# Designing a minibinder against an actinomycete thioesterase

The target is a thioesterase from Actinomycetes.

Target sequence: MFEADSPWIRRAAREKPALRLICVPYGGGGASIFHSLAGFMPESIEVVALQLPGREDRSGEAPPTSLRRLVHTCAIALGPYCAMPFAFYGHCAGALLAFELAHQINARFGARPAHFIAAAQHAPHVPPTSLLLRELPDDVLLDTVRQRGGLPDAVAENTELTAFLLPLLQSDFKLWRQYDYVPKKPMQCPVTALHGAGDDVTEASSIKAWQEHTSADFAYHEVAGGHYFINEMTVDTARLISRRLTLG

Starting binder: SKSRKILKKIKKEIKKSDDLKELVELISEAIKLLRKVKLDEKESKKNKKEISKMVGKLFYLFYTKVAEQQ

Folding the sequences together gives this model.
């Protein structure tokens, strides 16, 4: 069960963690998507999930509309959690947010992650796909997210629930369509790039391009599931993650 | 308040349920209640904000239950 330390933080508290895994969700997702991952982590790894405005227990707030302000605010909120060893896991657009946060946290606090995990996302310097460049009609966006494992069928088929969720989905996709990569020095920590075996959104080459963003070890792993494999986390994938975090 | 009692009942039912369709119906009821409260001109801004927070917490519980159905 996650504890709400602040508006921005949902922490799966451990008694004596050796490492904090800072988890950043995909567009439209909230901190709850990390429930299964947190449950599979050993007692030494404490999951710290970001809860962004406009979703779940923040659904009464406006979604973010400025990426620069979002990065700034998240970096400040994460400051207290970076005083011990920490790593990032970012899923899809969350990997880009995590990448920007790693840079900002280093610039502000002198702290560096021990490991960076990029899941289901092309590297920051790789141009976005044509799908990401277009605003989609509500029904097309919903169907696209559903087919890729981002929403259960029962959720996607409920008119009341989808009418509530679609404005957030559109807002988050609009936010990330404007991501503007600015070159940065490579991270000095290992990078692990994860790719769902059934993911037809992201090309393996574009995910492997994350290698350019580290001066340390780089690993690429194909894992069970599709683009939204975090929603169907397996014990095998969770063990891979925890082994990578303890090797680095 | 009536809205709070209804949401507390929905919370208990979400906790008991292992049926995805039932979970979706329960969260839909919470959303409908929130919409009604937001549109009620006699309702205070403070109560609208509190009901919104309660529904948001139900969303977190709902998604946790959905994740457990894997």

Every structure and every effect described here rests on computed predictions rather than measurements.

## 1. What does threonine in place of the binder's Val24 do?

The calculation is indifferent. In helix 2, valine rests against the target's Ala154, Val155, Asn158 and Leu161. The similarly sized but more polar threonine keeps only Asn158 and Leu161, at no evident cost. Valine stays.

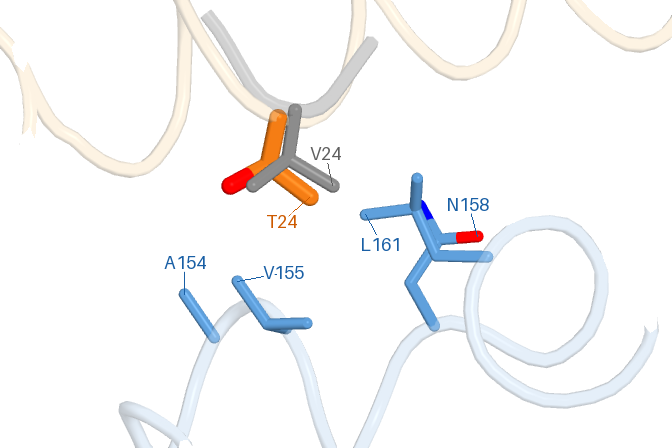
Threonine (orange) in place of Val24 (gray), with the target's Ala154, Val155, Asn158 and Leu161 (blue). The close-ups each come from a single predicted structure, whose polar contacts are dashed; the discussion ignores those that don't recur across predictions.

## 2. How does tyrosine in place of the binder's Ile31 fare?

It is disfavored by the calculation and dropped. This helix 2 position keeps the target's Phe164 but trades Leu161 for Glu160, while the binder's Ser28 loses its hydrogen bond to the target's Asn158. The bulky ring may crowd this stretch of helix.

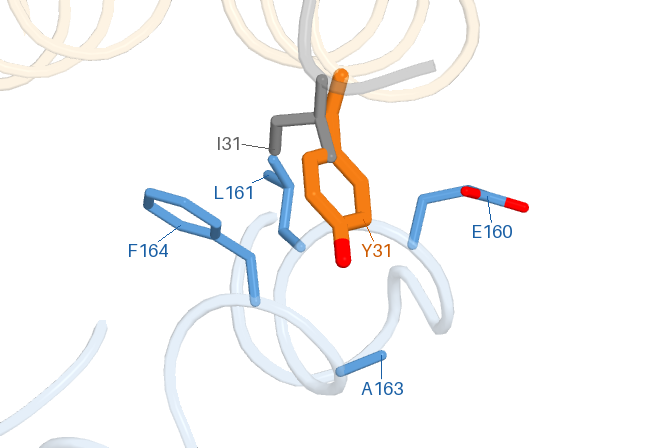
Tyrosine in place of Ile31, with the target's Glu160, Leu161 and Phe164.

## 3. What follows from phenylalanine in place of the binder's Lys57?

The prediction hardly moves, so lysine remains. On helix 3, lysine only grazes the target's Asp57, and phenylalanine merely brushes Asp57 and Met1. Neither seems close enough to matter much.

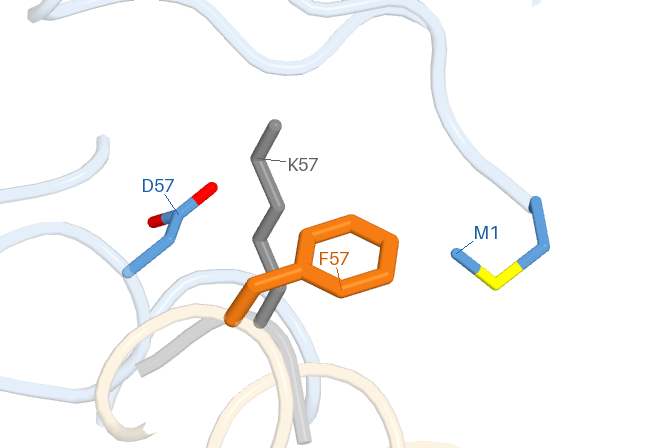
Phenylalanine in place of Lys57, with the target's Met1 and Asp57.

## 4. What if the binder has tryptophan in place of Val24, tyrosine in place of Arg35, isoleucine in place of Val66 and histidine in place of Gln70?

The calculation strongly disfavors the set, which is discarded, and finds no reliable placement for the binder. Tryptophan may overfill valine's site, and tyrosine cannot reproduce arginine's salt bridge to the target's Glu160, but no single mutation can be blamed.

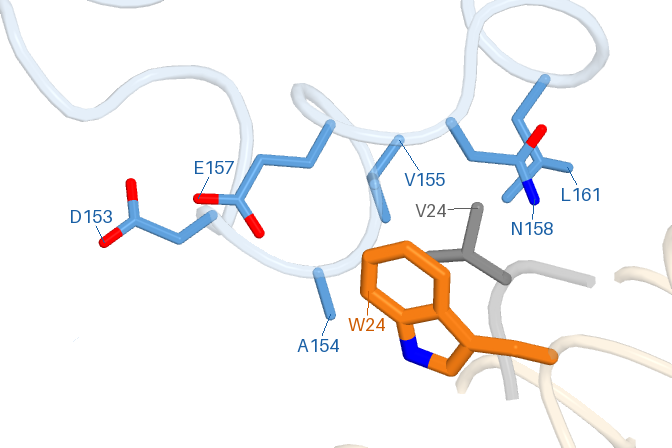
Tryptophan in place of Val24, with the target's Ala154, Val155, Asn158 and Leu161.

## 5. How does asparagine in place of the binder's Tyr63 fare?

Favored by the calculation, this design becomes the running best. Tyrosine in helix 3 simply lies against the target's Glu56, whereas asparagine also hydrogen-bonds to it. A short amide plausibly suits that carboxylate better than a large ring. The binder's Phe59 also gains the target's Leu165, though a few contacts elsewhere disappear.

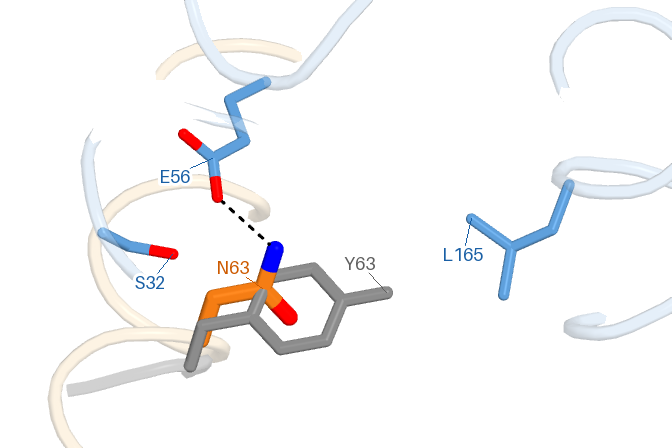
Asparagine in place of Tyr63, with the target's Ser32, Glu56 and Leu165.

## 6. What if the binder has phenylalanine in place of Leu20, leucine in place of Phe59, serine in place of Thr64 and leucine in place of Val66?

The calculation sees little difference, and the set is not kept. Phe20 adds the target's Pro152 to its Ala154 contact. Leu59 holds the target's Phe164 but exchanges Leu161 and Leu165 for Glu56. Ser64 loosens contact with the target's His35, and Leu66 stays marginal. Gains and losses may cancel.

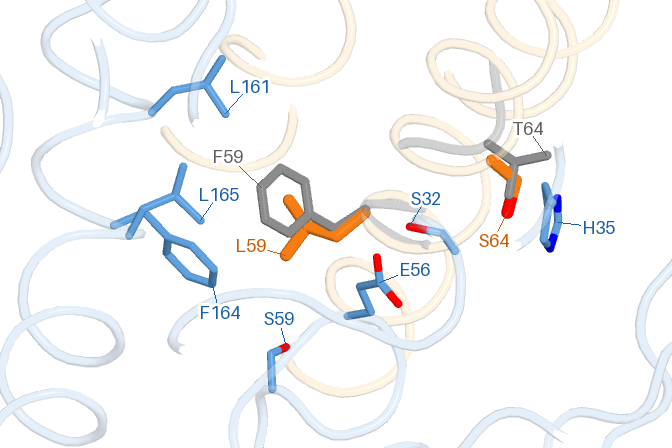
Leucine in place of Phe59 and serine in place of Thr64, with the target's Ser32, His35, Glu56 and Phe164.

## 7. What does arginine in place of the binder's Lys57 do?

It is neither favored nor disfavored, and lysine stays. Both positive side chains just skim the target's Asp57 without forming a salt bridge. Opposite charges nearby do not guarantee a pairing.

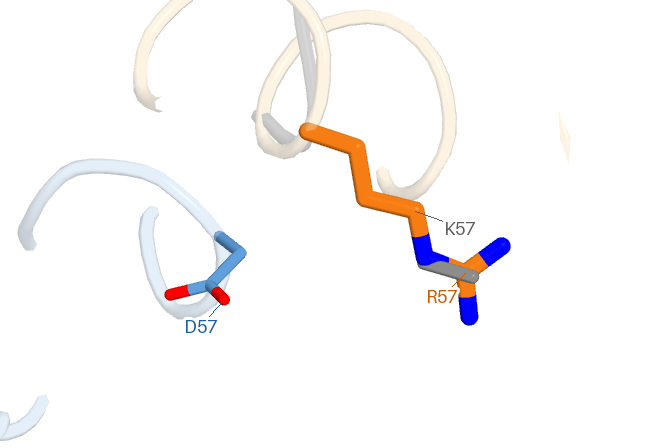
Arginine in place of Lys57, with the target's Asp57.

## 8. What if the binder has methionine in place of Leu20, glutamine in place of Ile31, asparagine in place of Ser52 and isoleucine in place of Thr64?

The result is about level, leaving the running best unchanged. Met20 eases away from the target's Ala154, Gln31 loses the target's Leu161, and Asn52 remains peripheral. Ile64 reaches the target's Ser32 as well as His35. Losing Leu161 is tolerable here, so that loss alone may not explain step 2.

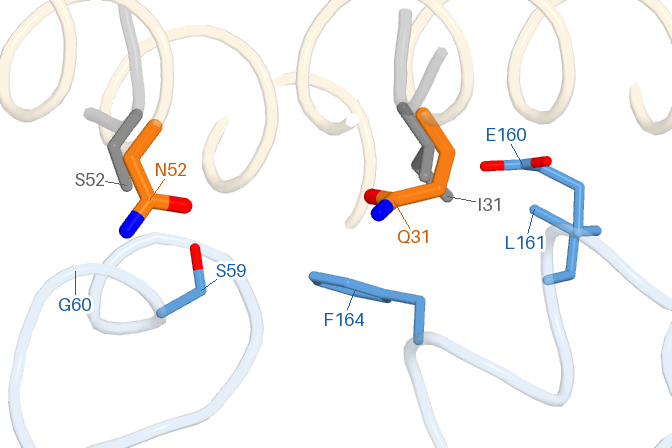
Glutamine in place of Ile31 and asparagine in place of Ser52, with the target's Ser59, Gly60, Glu160, Leu161 and Phe164.

## 9. How does phenylalanine in place of the binder's Tyr60 fare?

The calculation favors it, and it joins Asn63 in the running best. The helix 3 ring keeps the target's Arg10 and Glu56, leaves Ser32 and Asp57, and meets Phe2. Tyrosine's hydroxyl has no evident hydrogen-bond partner, so removing it may let the ring settle against an aromatic neighbor.

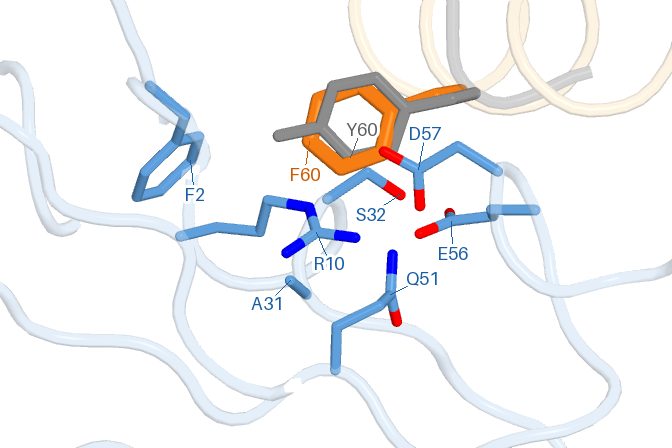
Phenylalanine in place of Tyr60, with the target's Phe2, Arg10, Ser32, Glu56 and Asp57.

## 10. What follows from lysine in place of the binder's Arg35?

The calculation has no real preference, so arginine remains. Lysine preserves the salt bridge from helix 2 to the target's Glu160, suggesting that either positive side chain serves.

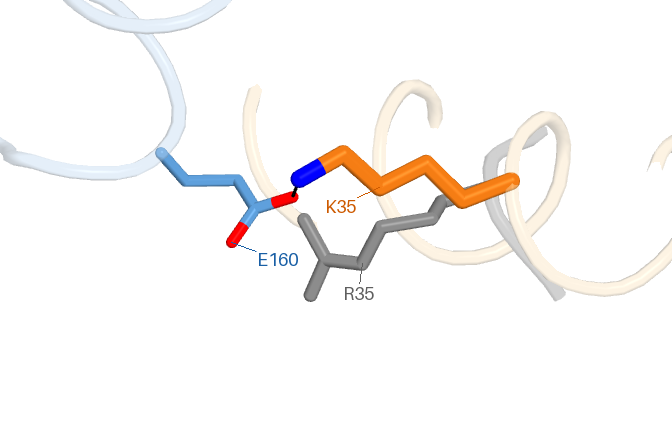
Lysine in place of Arg35, with the target's Glu160.

## 11. What if the binder has leucine in place of Arg35, isoleucine in place of Gly56, arginine in place of Phe60 and phenylalanine in place of Gln70?

This combination is heavily disfavored and abandoned, with no dependable bound arrangement predicted. Leu35 cannot form the salt bridge, Ile56 adds bulk where the two backbones meet, and Arg60 could repel the target's Arg10. Any of these might contribute.

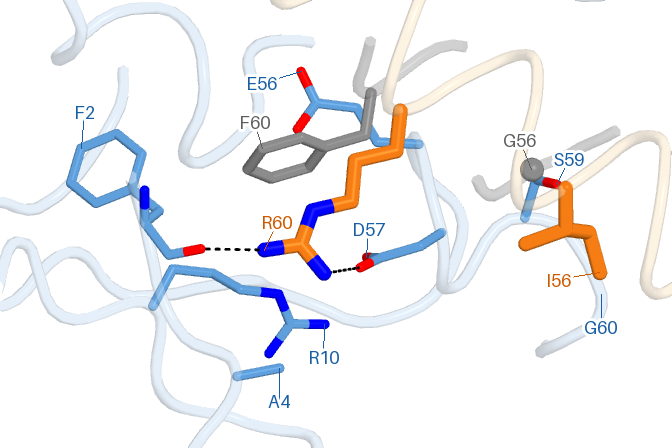
Arginine in place of Phe60 and isoleucine in place of Gly56, with the target's Phe2, Arg10, Glu56 and Asp57.

## 12. What does valine in place of the binder's Leu20 do?

The calculation disfavors it sharply, and leucine stays. In helix 2, leucine leans on the target's Ala154, while the shorter valine makes no consistent contact. That small loss does not explain so large a drop.

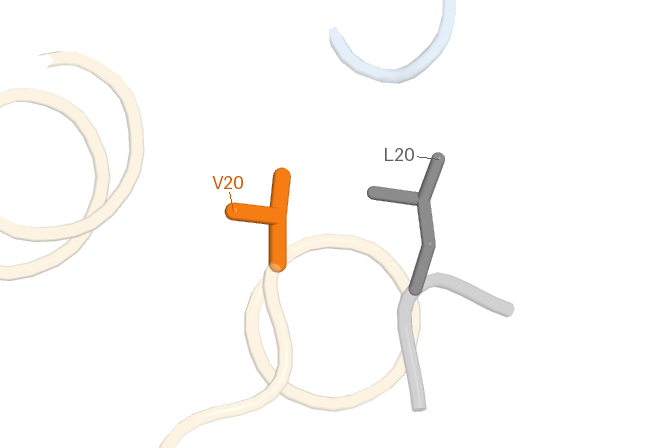
Valine in place of Leu20, with the old binder laid onto the new pose and no target residue close enough to draw.

## 13. How does alanine in place of the binder's Gly56 fare?

It comes out about even, so glycine stays. The backbone hydrogen bond from helix 3 to the target's Asp57 survives, and the added methyl group touches that same residue. There appears to be room for a small side chain.

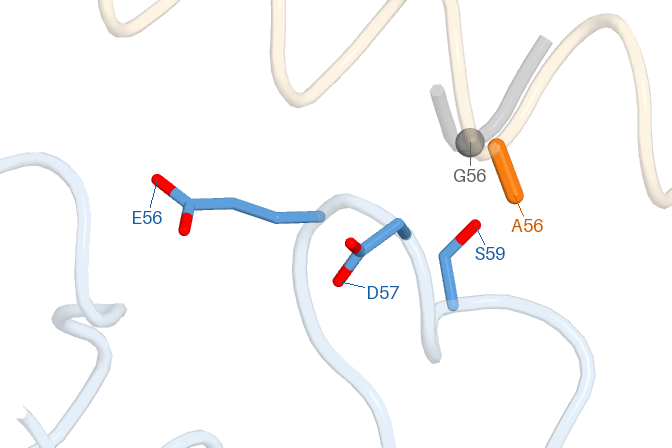
Alanine in place of Gly56, with the target's Glu56, Asp57 and Ser59.

## 14. What if the binder has valine in place of Leu20, glutamate in place of Ser52, leucine in place of Phe59 and leucine in place of Thr64?

The set is favored by the calculation, and all four enter the running best. Leu64 extends from the target's His35 to Phe2 and Ser32, Glu52 settles against the target's Gly60, and Leu59 lies on the target's Glu56 and Phe164. The binder's Phe60 gains the target's Ala31.

Broader nonpolar coverage may help, but no mutation can take the credit alone. Val20, strongly disfavored by itself, is tolerated here while only grazing the target's Ala154, so its effect seems to depend on context.

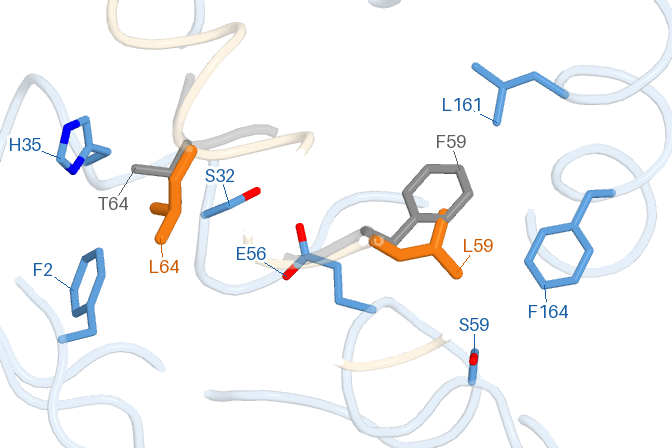
Leucine in place of both Phe59 and Thr64, with the target's Phe2, Ser32, His35, Glu56 and Phe164.

## 15. What follows from aspartate in place of the binder's Glu52?

Little changes in the calculation, and glutamate stays. The shorter acid only brushes the target's Ser59 and Gly60, suggesting that glutamate's closer contact contributes little.

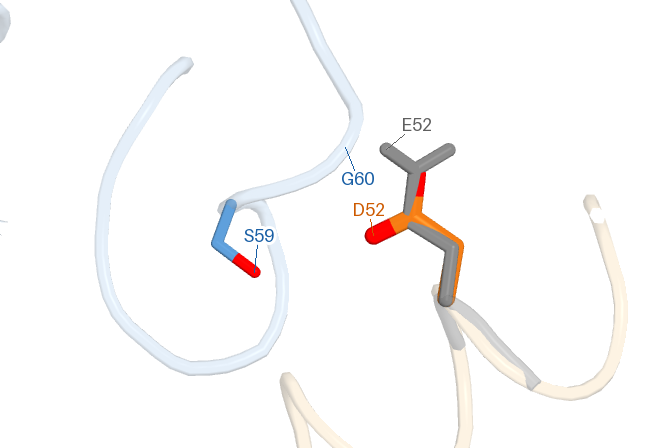
Aspartate in place of Glu52, with the target's Ser59 and Gly60.

## 16. What does isoleucine in place of the binder's Leu64 do?

The two are roughly tied, so leucine remains. Both cover the target's Phe2, Ser32 and His35. Nonpolar bulk seems to matter more here than where the side chain branches.

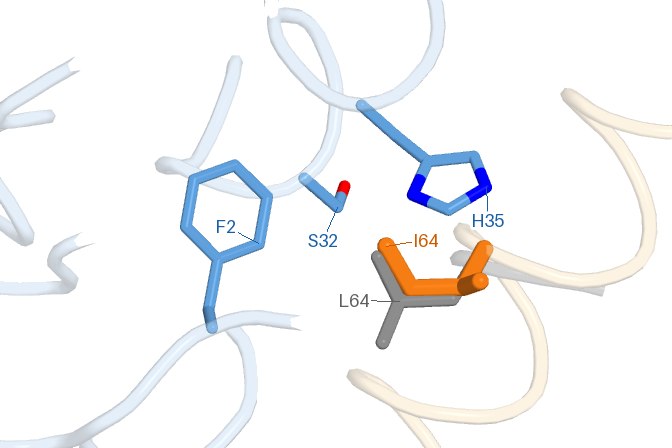
Isoleucine in place of Leu64, with the target's Phe2, Ser32 and His35.

## 17. How does phenylalanine in place of the binder's Lys11 fare?

The calculation is unmoved, and lysine stays. Neither side chain at this helix 1 position makes lasting contact with the target.

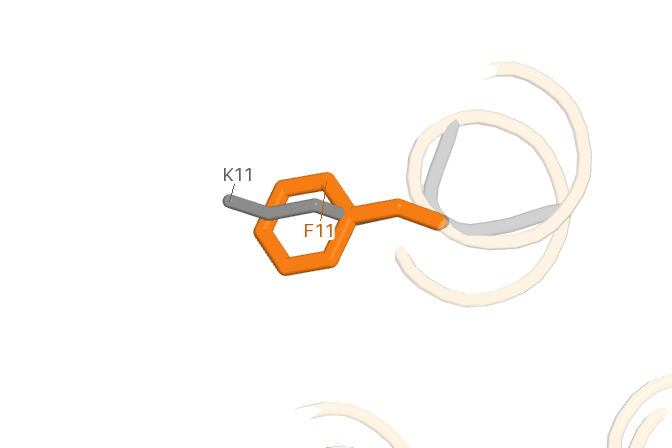
Phenylalanine in place of Lys11, with no target residue close enough to draw.

## What the predictions favor

The best design comes from step 14 and carries Val20, Glu52, Leu59, Phe60, Asn63 and Leu64. It is strongly favored over the start, and its interface is predicted with confidence.

Final binder: SKSRKILKKIKKEIKKSDDVKELVELISEAIKLLRKVKLDEKESKKNKKEIEKMVGKLLFLFNLKVAEQQ

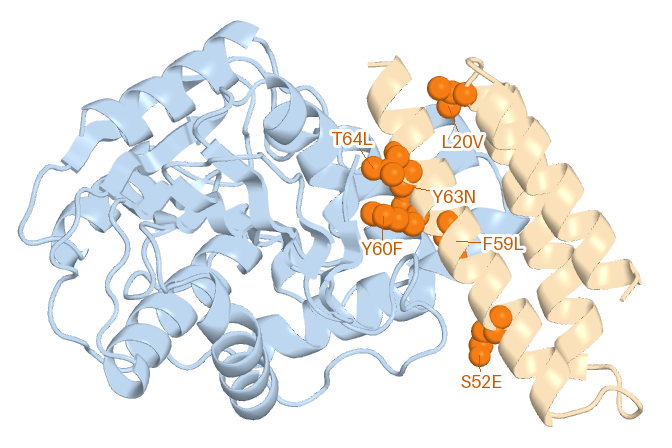
The final complex, with the target pale blue, the binder pale orange and side chains that differ from the start as orange spheres.

On the binder's helix 2, the predictions favor modest, largely nonpolar side chains at 24, 27 and 31, against the target's patch around Val155, Leu161 and Phe164. Arginine or lysine at 35 pairs with the target's Glu160.

On helix 3, glycine or alanine at 56 preserves the backbone hydrogen bond to the target's Asp57, and nonpolar residues at 59 and 62 extend the cover of that same patch. The clearest single gains are asparagine at 63, bonding to the target's Glu56, and phenylalanine at 60, beside the target's Phe2 and Arg10. Leucine or isoleucine suits 64, against the target's Phe2, Ser32 and His35.

The predictions argue against tyrosine at 31, and against valine at 20 without its companion mutations. Removing the charge at 35 while adding bulk at 24 or 56 also looks risky, though these changes appear only within larger sets.